The starting design is a nanobody with no settled way of sitting on its target, a largely helical anti-sigma factor NepR domain-containing protein from Myxococcota. Every structure and binding outcome here is computed, and none is measured.

Target: MDQDPLDDVVRELLLERTQGLDGPRTAAFIDGWGSLMKLMRRVDLLMPAAPPEVLAALEAILRRIRQAQDRVLEDDD

Starting nanobody: QVQLQESGGGLVQAGGSLRLSCAASGRTSSIMVAGWFRQAPGKEREFVAAIIRIVGSTYDADSVKGRFAISRDNAKNTVYLQMNSLKPEDTAVYYCAADVWGPSSILGGGYDYWGQGTQVTVSS

Backbone model:
Amino acid sequence: MDQDPLDDVVRELLLERTQGLDGPRTAAFIDGWGSLMKLMRRVDLLMPAAPPEVLAALEAILRRIRQAQDRVLEDDD
Amino acid sequence: QVQLQESGGGLVQAGGSLRLSCAASGRTSSIMVAGWFRQAPGKEREFVAAIIRIVGSTYDADSVKGRFAISRDNAKNTVYLQMNSLKPEDTAVYYCAADVWGPSSILGGGYDYWGQGTQVTVSS
Repeated sequence: MDQDPLDDVVRELLLERTQGLDGPRTAAFIDGWGSLMKLMRRVDLLMPAAPPEVLAALEAILRRIRQAQDRVLEDDD
Repeated sequence: QVQLQESGGGLVQAGGSLRLSCAASGRTSSIMVAGWFRQAPGKEREFVAAIIRIVGSTYDADSVKGRFAISRDNAKNTVYLQMNSLKPEDTAVYYCAADVWGPSSILGGGYDYWGQGTQVTVSS
């Protein structure tokens, strides 16, 4: 079993902090989560001459976050 | 990464029902938000319904409240739109949409993945 500490952080942000919120507040939280992730994917626009290693590092970070989200969501199902 | 395929569209008489399906393939375990949009000829695409995975919250456009219901079957990686009490005004191409993290606006159509659409025609 992969013991990634990132899972605990993602669980807190997505499940614990949304627990008890009504529909509109949950939607606003998820809108913010998604908006930040979309921004992080557009480093090419914010840093047009980004070195390839910077782009690769960002992709690796986003992949780790996505994998943690997958595990958290599968556990909550 | 995610592919979406709608099905279940067709011709139905007013007052009838249809159920649309949106089958997802690829990295479907990552989908946080799924939604349905529709576009009638000569009109802008409009929001119909959405579902957020972590709480199971659903959102419906005012024009379809009480008549349409979105639902999700995680085991089949499929999102449904149950459409009841259909009206000629519901005639449109219906698009499934999905987003891994959440779109920039759940109601506004900033989703990363879109299906090709399925035609729903409601005759009087």

Numbering runs sequentially along each chain. Swaps are always in the nanobody, and the incumbent is the best design so far.

## Round 1

Problem: Say what glutamate in place of Ile54, in CDR2, does to the interaction.

Solution: It loosens the predicted interaction. Neither version docks reliably, so contacts cannot say why.

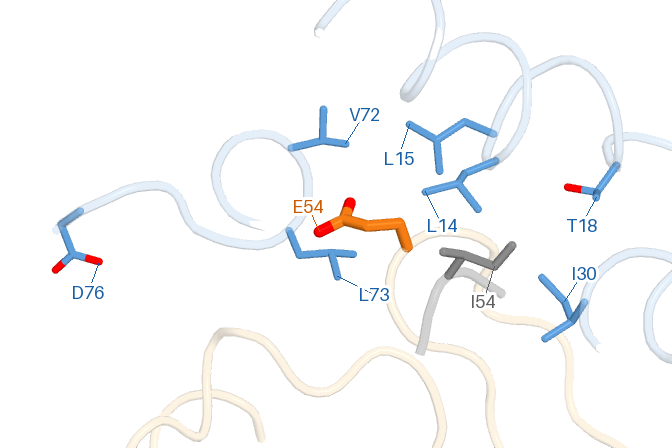
Glutamate in place of Ile54 near target Leu14 and Leu15, with the old side chain gray, the new orange and the target blue. Each close-up shows one of several predicted models, with close polar atoms joined by dashes; the discussion ignores those that don't recur across predictions.

## Round 2

Problem: With valine in place of Ser30 (CDR1), phenylalanine in place of Tyr59 (CDR2) and valine in place of Tyr111 (CDR3), is less affinity retained?

Solution: Yes, less is predicted. Three hydroxyls go, but there is still no dependable interface to interpret.

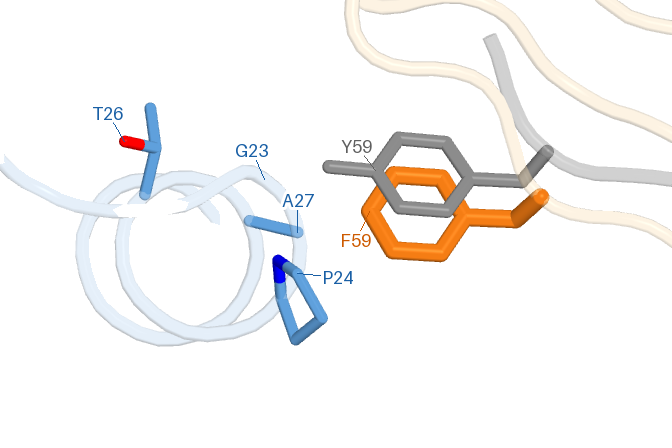
Phenylalanine in place of Tyr59, with target Pro24 and Ala27.

## Round 3

Problem: Take glutamine in place of Ser57 (CDR2), isoleucine in place of Pro103 and arginine in place of Tyr111 (both CDR3). Stronger or weaker?

Solution: Weaker, by prediction. Placement remains uncertain, and the starting design stays the incumbent.

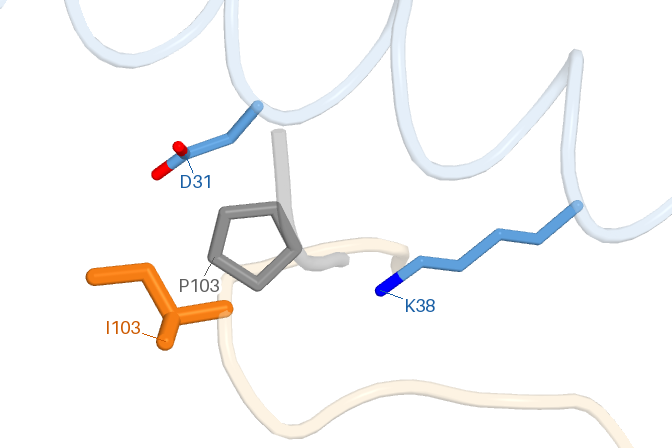
Isoleucine in place of Pro103, with target Asp31 and Lys38.

## Round 4

Problem: Is arginine in place of Val55, in CDR2, worth pursuing?

Solution: Yes, predicted binding is far better, and this becomes the incumbent. A credible pose appears. Arg55 hydrogen-bonds to the target's Thr18 and the backbone of Leu15 and Thr18, while its own backbone bonds to target Asp76. Arginine's reach and hydrogen-bond donors, which valine's side chain lacks, probably anchor the loop.

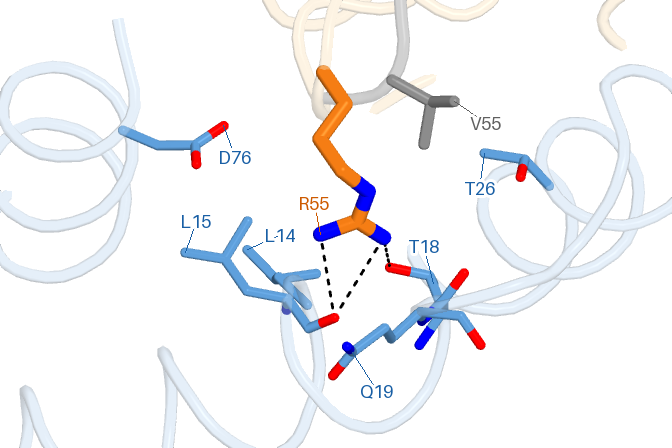
Arginine in place of Val55, with target Leu15, Thr18 and Asp76.

## Round 5

Problem: Would binding be better or worse with phenylalanine in place of Met32 (CDR1) and alanine in place of Arg53 (CDR2)?

Solution: Better, as modelled, and both swaps carry forward. Phe32 lies against the same target residues as methionine: Leu14, Ile30, Gln69 and Leu73. Its ring may fill this mostly greasy patch more fully. Ala53 still touches target Leu73 but gives up a salt bridge to Asp77. The nanobody's Trp101 also gains a backbone bond to target Trp33. Neither swap can take sole credit.

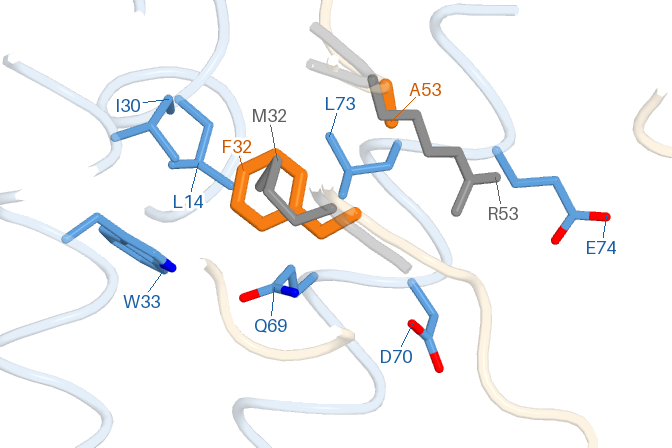
Phenylalanine in place of Met32 and alanine in place of Arg53, with target Leu14, Ile30 and Leu73.

## Round 6

Problem: What do leucine in place of Pro103 and glutamine in place of Asp112, both in CDR3, do to the interaction?

Solution: They loosen it greatly in the prediction, leaving no trustworthy pose. Pro103 only grazes the target but may shape the loop, and neutral glutamine cannot reproduce Asp112's salt bridge to target Arg41.

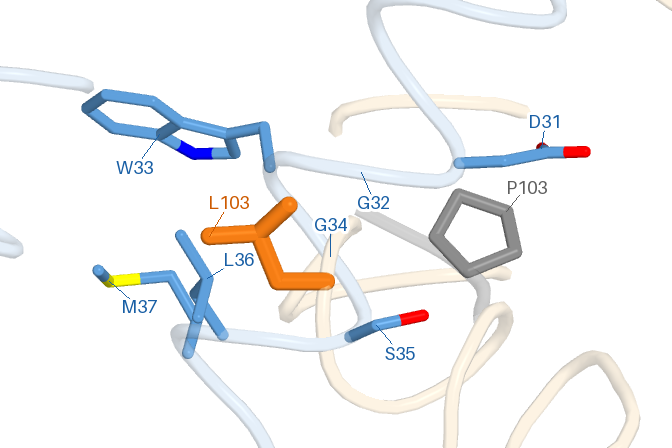
Leucine in place of Pro103, overlaid on the earlier pose, with target Asp31, Gly34 and Ser35.

## Round 7

Problem: Is less affinity retained with tyrosine in place of Arg55, proline in place of Val100 and leucine in place of Ser104, the last two in CDR3?

Solution: Yes, far less is expected, and docking becomes uncertain. Tyrosine lacks arginine's array of donors, proline may disturb the backbone bond to target Gln69, and leucine adds bulk against target Ser35. Any could be responsible.

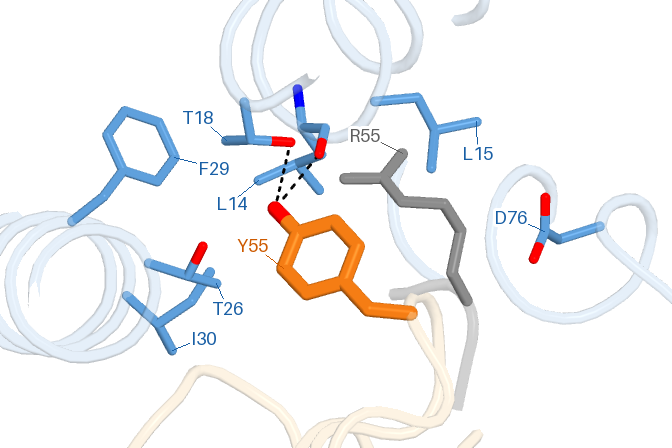
Tyrosine in place of Arg55, with target Leu15 and Thr18.

## Round 8

Problem: With threonine in place of Ser105, in CDR3, is binding stronger or weaker?

Solution: Much weaker, as computed. Both residues merely brush target Asp31, so the local contact explains little. Some contacts appear elsewhere, but the nanobody's Val100 leaves target Arg66 and Trp101 loses its bond to target Trp33. The added methyl may shift the loop.

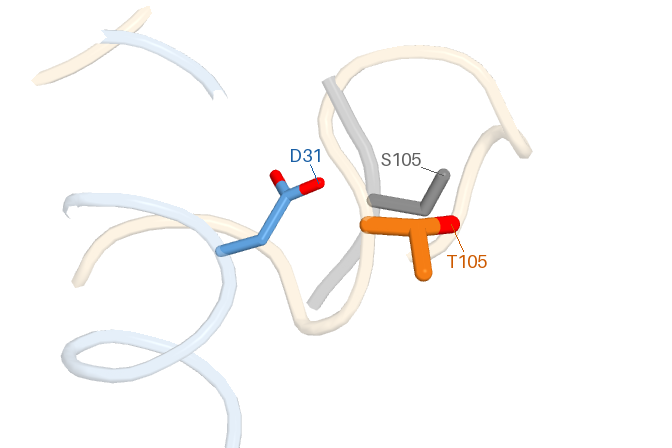
Threonine in place of Ser105, with target Asp31.

## Round 9

Problem: Is leucine in place of Phe32, with glycine in place of Arg55 and methionine in place of Ile106 (CDR3), worth pursuing?

Solution: No, predicted binding is far worse, with no clear placement. Glycine removes the anchoring side chain, while the other swaps reshape two hydrophobic contacts that share target Ile30. Their effects cannot be separated.

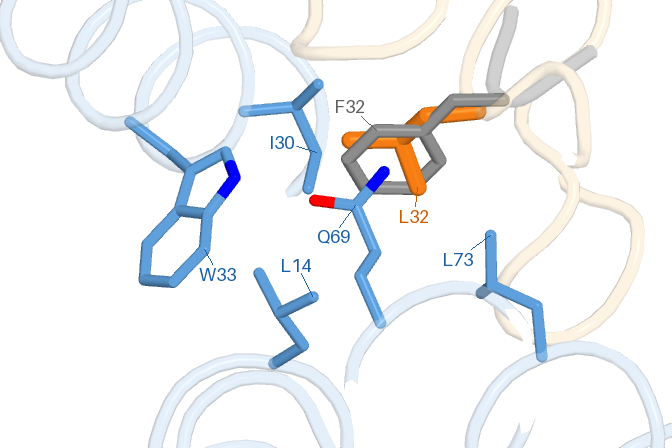
Leucine in place of Phe32, with target Leu14, Ile30 and Leu73.

## Round 10

Problem: Would binding be better or worse with proline in place of Gly102, in CDR3?

Solution: Far worse, apparently, for the model no longer settles on a pose. Glycine only skims target Ile30 and Gly34, so it probably contributes a close fit or a backbone bend that proline cannot match.

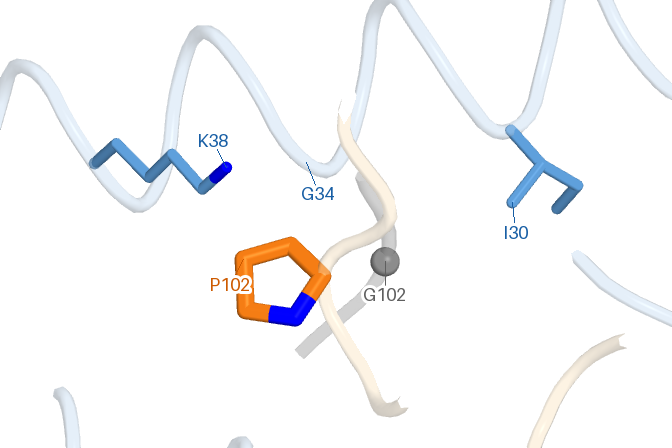
Proline in place of Gly102, with target Ile30 and Gly34.

## Round 11

Problem: Say what tryptophan in place of Arg55, aspartate in place of Trp101 and tyrosine in place of Ile106 do together.

Solution: They sharply loosen the predicted interaction and leave the pose in doubt. Trp101, in CDR3, rests on target Met37, Arg41, Leu62 and Arg66, a surface that short, charged aspartate would cover poorly. The arginine anchor also goes, so blame is uncertain.

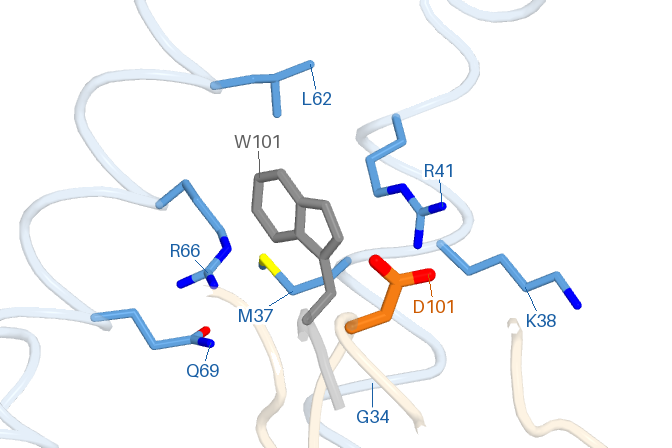
Aspartate in place of Trp101, overlaid on the earlier pose, with target Met37, Leu62 and Arg66.

## Round 12

Problem: Does arginine in place of Phe32 leave less affinity?

Solution: Yes, far less is predicted, and no reliable complex forms. Burying a charge among target Leu14, Ile30 and Leu73 is probably costly, whereas methionine and phenylalanine both sit there.

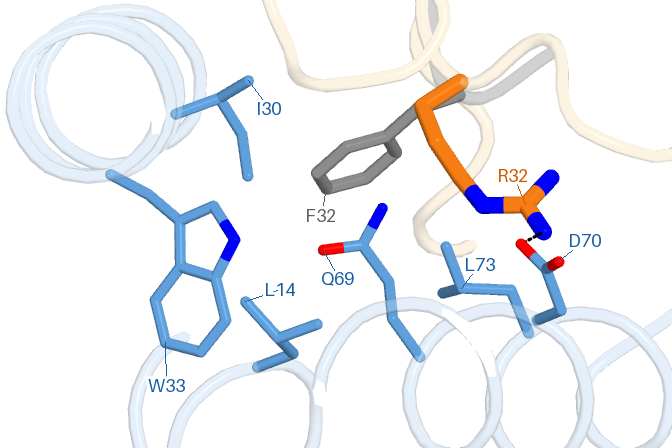
Arginine in place of Phe32, with target Leu14, Ile30 and Leu73.

## Round 13

Problem: Take asparagine in place of Ser30 and proline in place of Ser104. Stronger or weaker?

Solution: Much weaker in the model. Position 30 trades a backbone bond to target Arg66 for contact with Asp70. Pro104 keeps the backbone bond to target Ser35 but leans on Lys38. The nanobody's Trp101 loses target Trp33 and Leu62 while gaining Ile65 and Gln69, suggesting an unfavorable shift of CDR3.

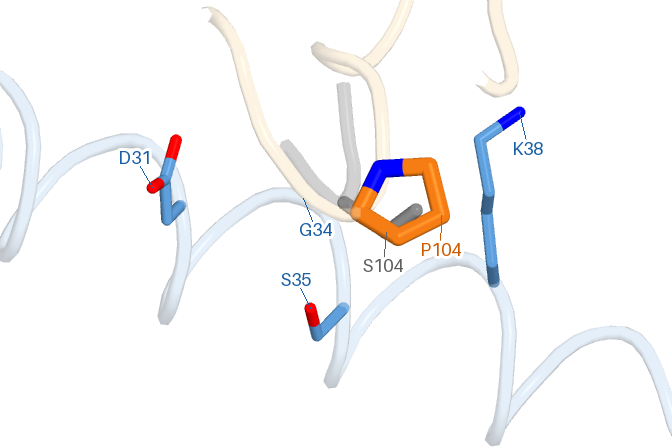
Proline in place of Ser104, with target Ser35 and Lys38.

## Round 14

Problem: Is leucine in place of Ser104, with valine in place of Asp112, worth pursuing?

Solution: No, computed binding is far worse and the pose is unresolved. Crowding at target Ser35 or losing the salt bridge to Arg41 could explain it, though neither change is tested alone.

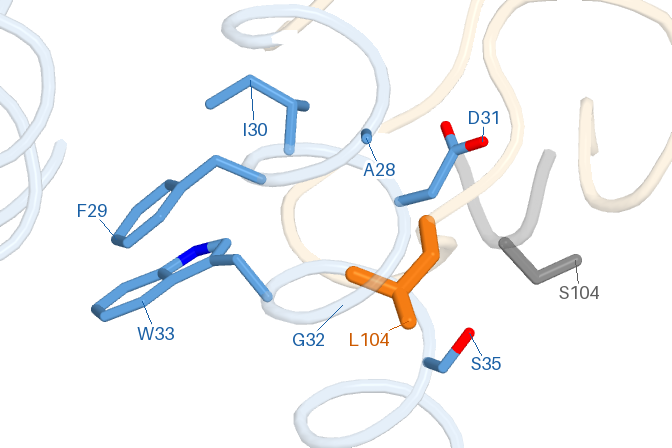
Leucine in place of Ser104, overlaid on the earlier pose, with target Asp31 and Ser35.

## Round 15

Problem: Better or worse with phenylalanine in place of Tyr59, threonine in place of Val100 and methionine in place of Trp101?

Solution: Neither; predicted binding is similar, and the incumbent stays. Phe59 still touches target Ala27, Thr100 keeps the backbone bond to target Gln69, and Met101 retains target Trp33, Met37 and Arg66. Some packing goes, perhaps offset by new salt bridges from the nanobody's Asp99 and Asp112 to target Lys38.

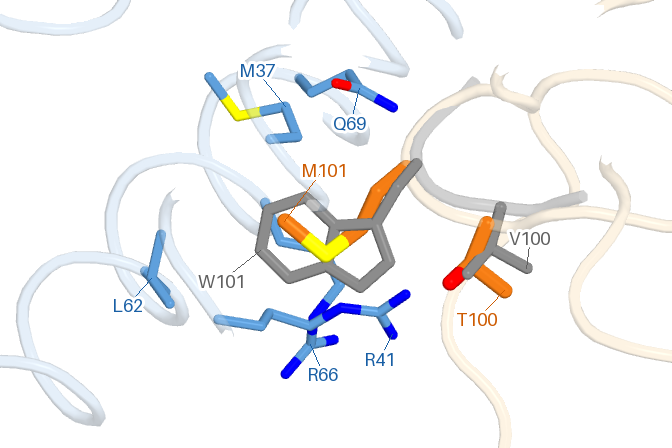
Methionine in place of Trp101 and threonine in place of Val100, with target Met37, Arg66 and Gln69.

## Round 16

Problem: What do arginine in place of Ala53, aspartate in place of Val100 and methionine in place of Trp101 do to the interaction?

Solution: They tighten the predicted interaction, and all three carry forward. Arg53 restores the salt bridge to target Asp77. Asp100 turns simple packing on target Arg66 into a salt bridge, and Met101 nestles against target Met37, Ile65 and Arg66. Since Met101 also appears in the previous, level result, the charge pairs are plausible contributors, though neither is isolated.

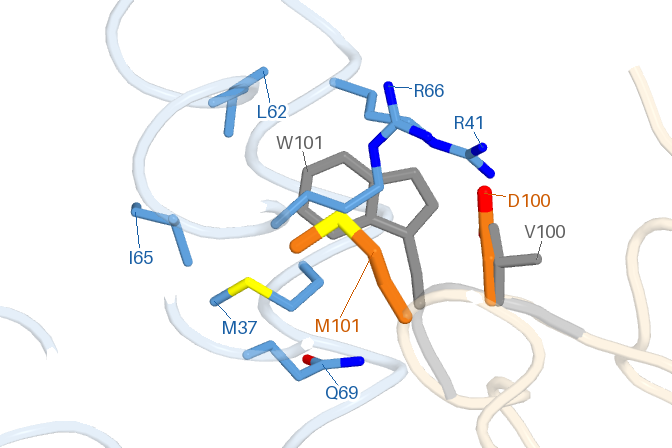
Methionine in place of Trp101 and aspartate in place of Val100, with target Met37, Ile65 and Arg66.

## Round 17

Problem: Is less affinity retained with valine in place of Ile54 and tryptophan in place of Tyr59?

Solution: Yes, far less is predicted. The shorter Val54 keeps target Leu15 but loses Leu14 and Ile30. Trp59 touches target Gly23 instead of Pro24 and Ala27. CDR2 seems to lose its hydrophobic fit at both sites.

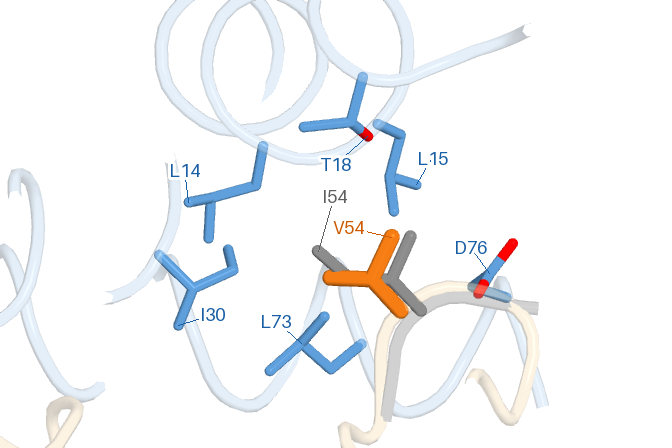
Valine in place of Ile54, with target Leu14, Leu15 and Ile30.

## What the target wants

The best design comes from round 16 and differs from the start by Phe32, Arg55, Asp100 and Met101. Its predicted binding is far better, with moderate confidence in the interface.

Final nanobody: QVQLQESGGGLVQAGGSLRLSCAASGRTSSIFVAGWFRQAPGKEREFVAAIIRIRGSTYDADSVKGRFAISRDNAKNTVYLQMNSLKPEDTAVYYCAADDMGPSSILGGGYDYWGQGTQVTVSS

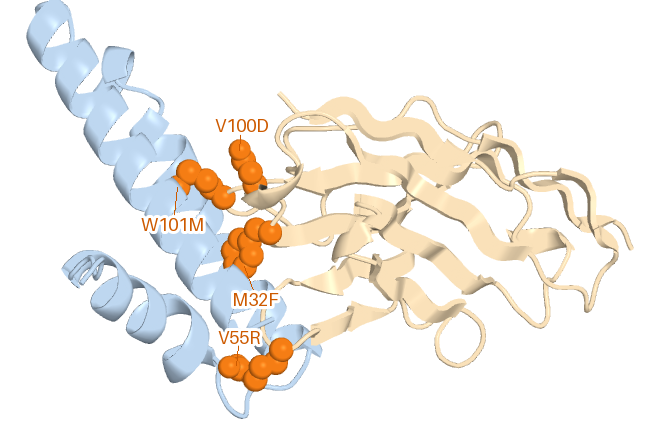
The final complex, with the target pale blue, the nanobody pale orange and side chains that differ from the start as orange spheres.

The predictions most clearly favor nanobody Arg55, donating hydrogen bonds around target Leu15 and Thr18. They favor hydrophobic side chains at nanobody positions 32, 54 and 106 around target Ile30, Tyr59 against target Pro24 and Ala27, and methionine or tryptophan at 101 against target Met37. They also favor complementary charges: nanobody Arg53 for target Asp77, Asp100 for target Arg66, and Asp99 and Asp112 for target Lys38 and Arg41.

They argue against charge at nanobody position 32, against replacing Arg55, and against adding bulk or rigidity from Gly102 to Ser105, where even one extra methyl is predicted to be costly.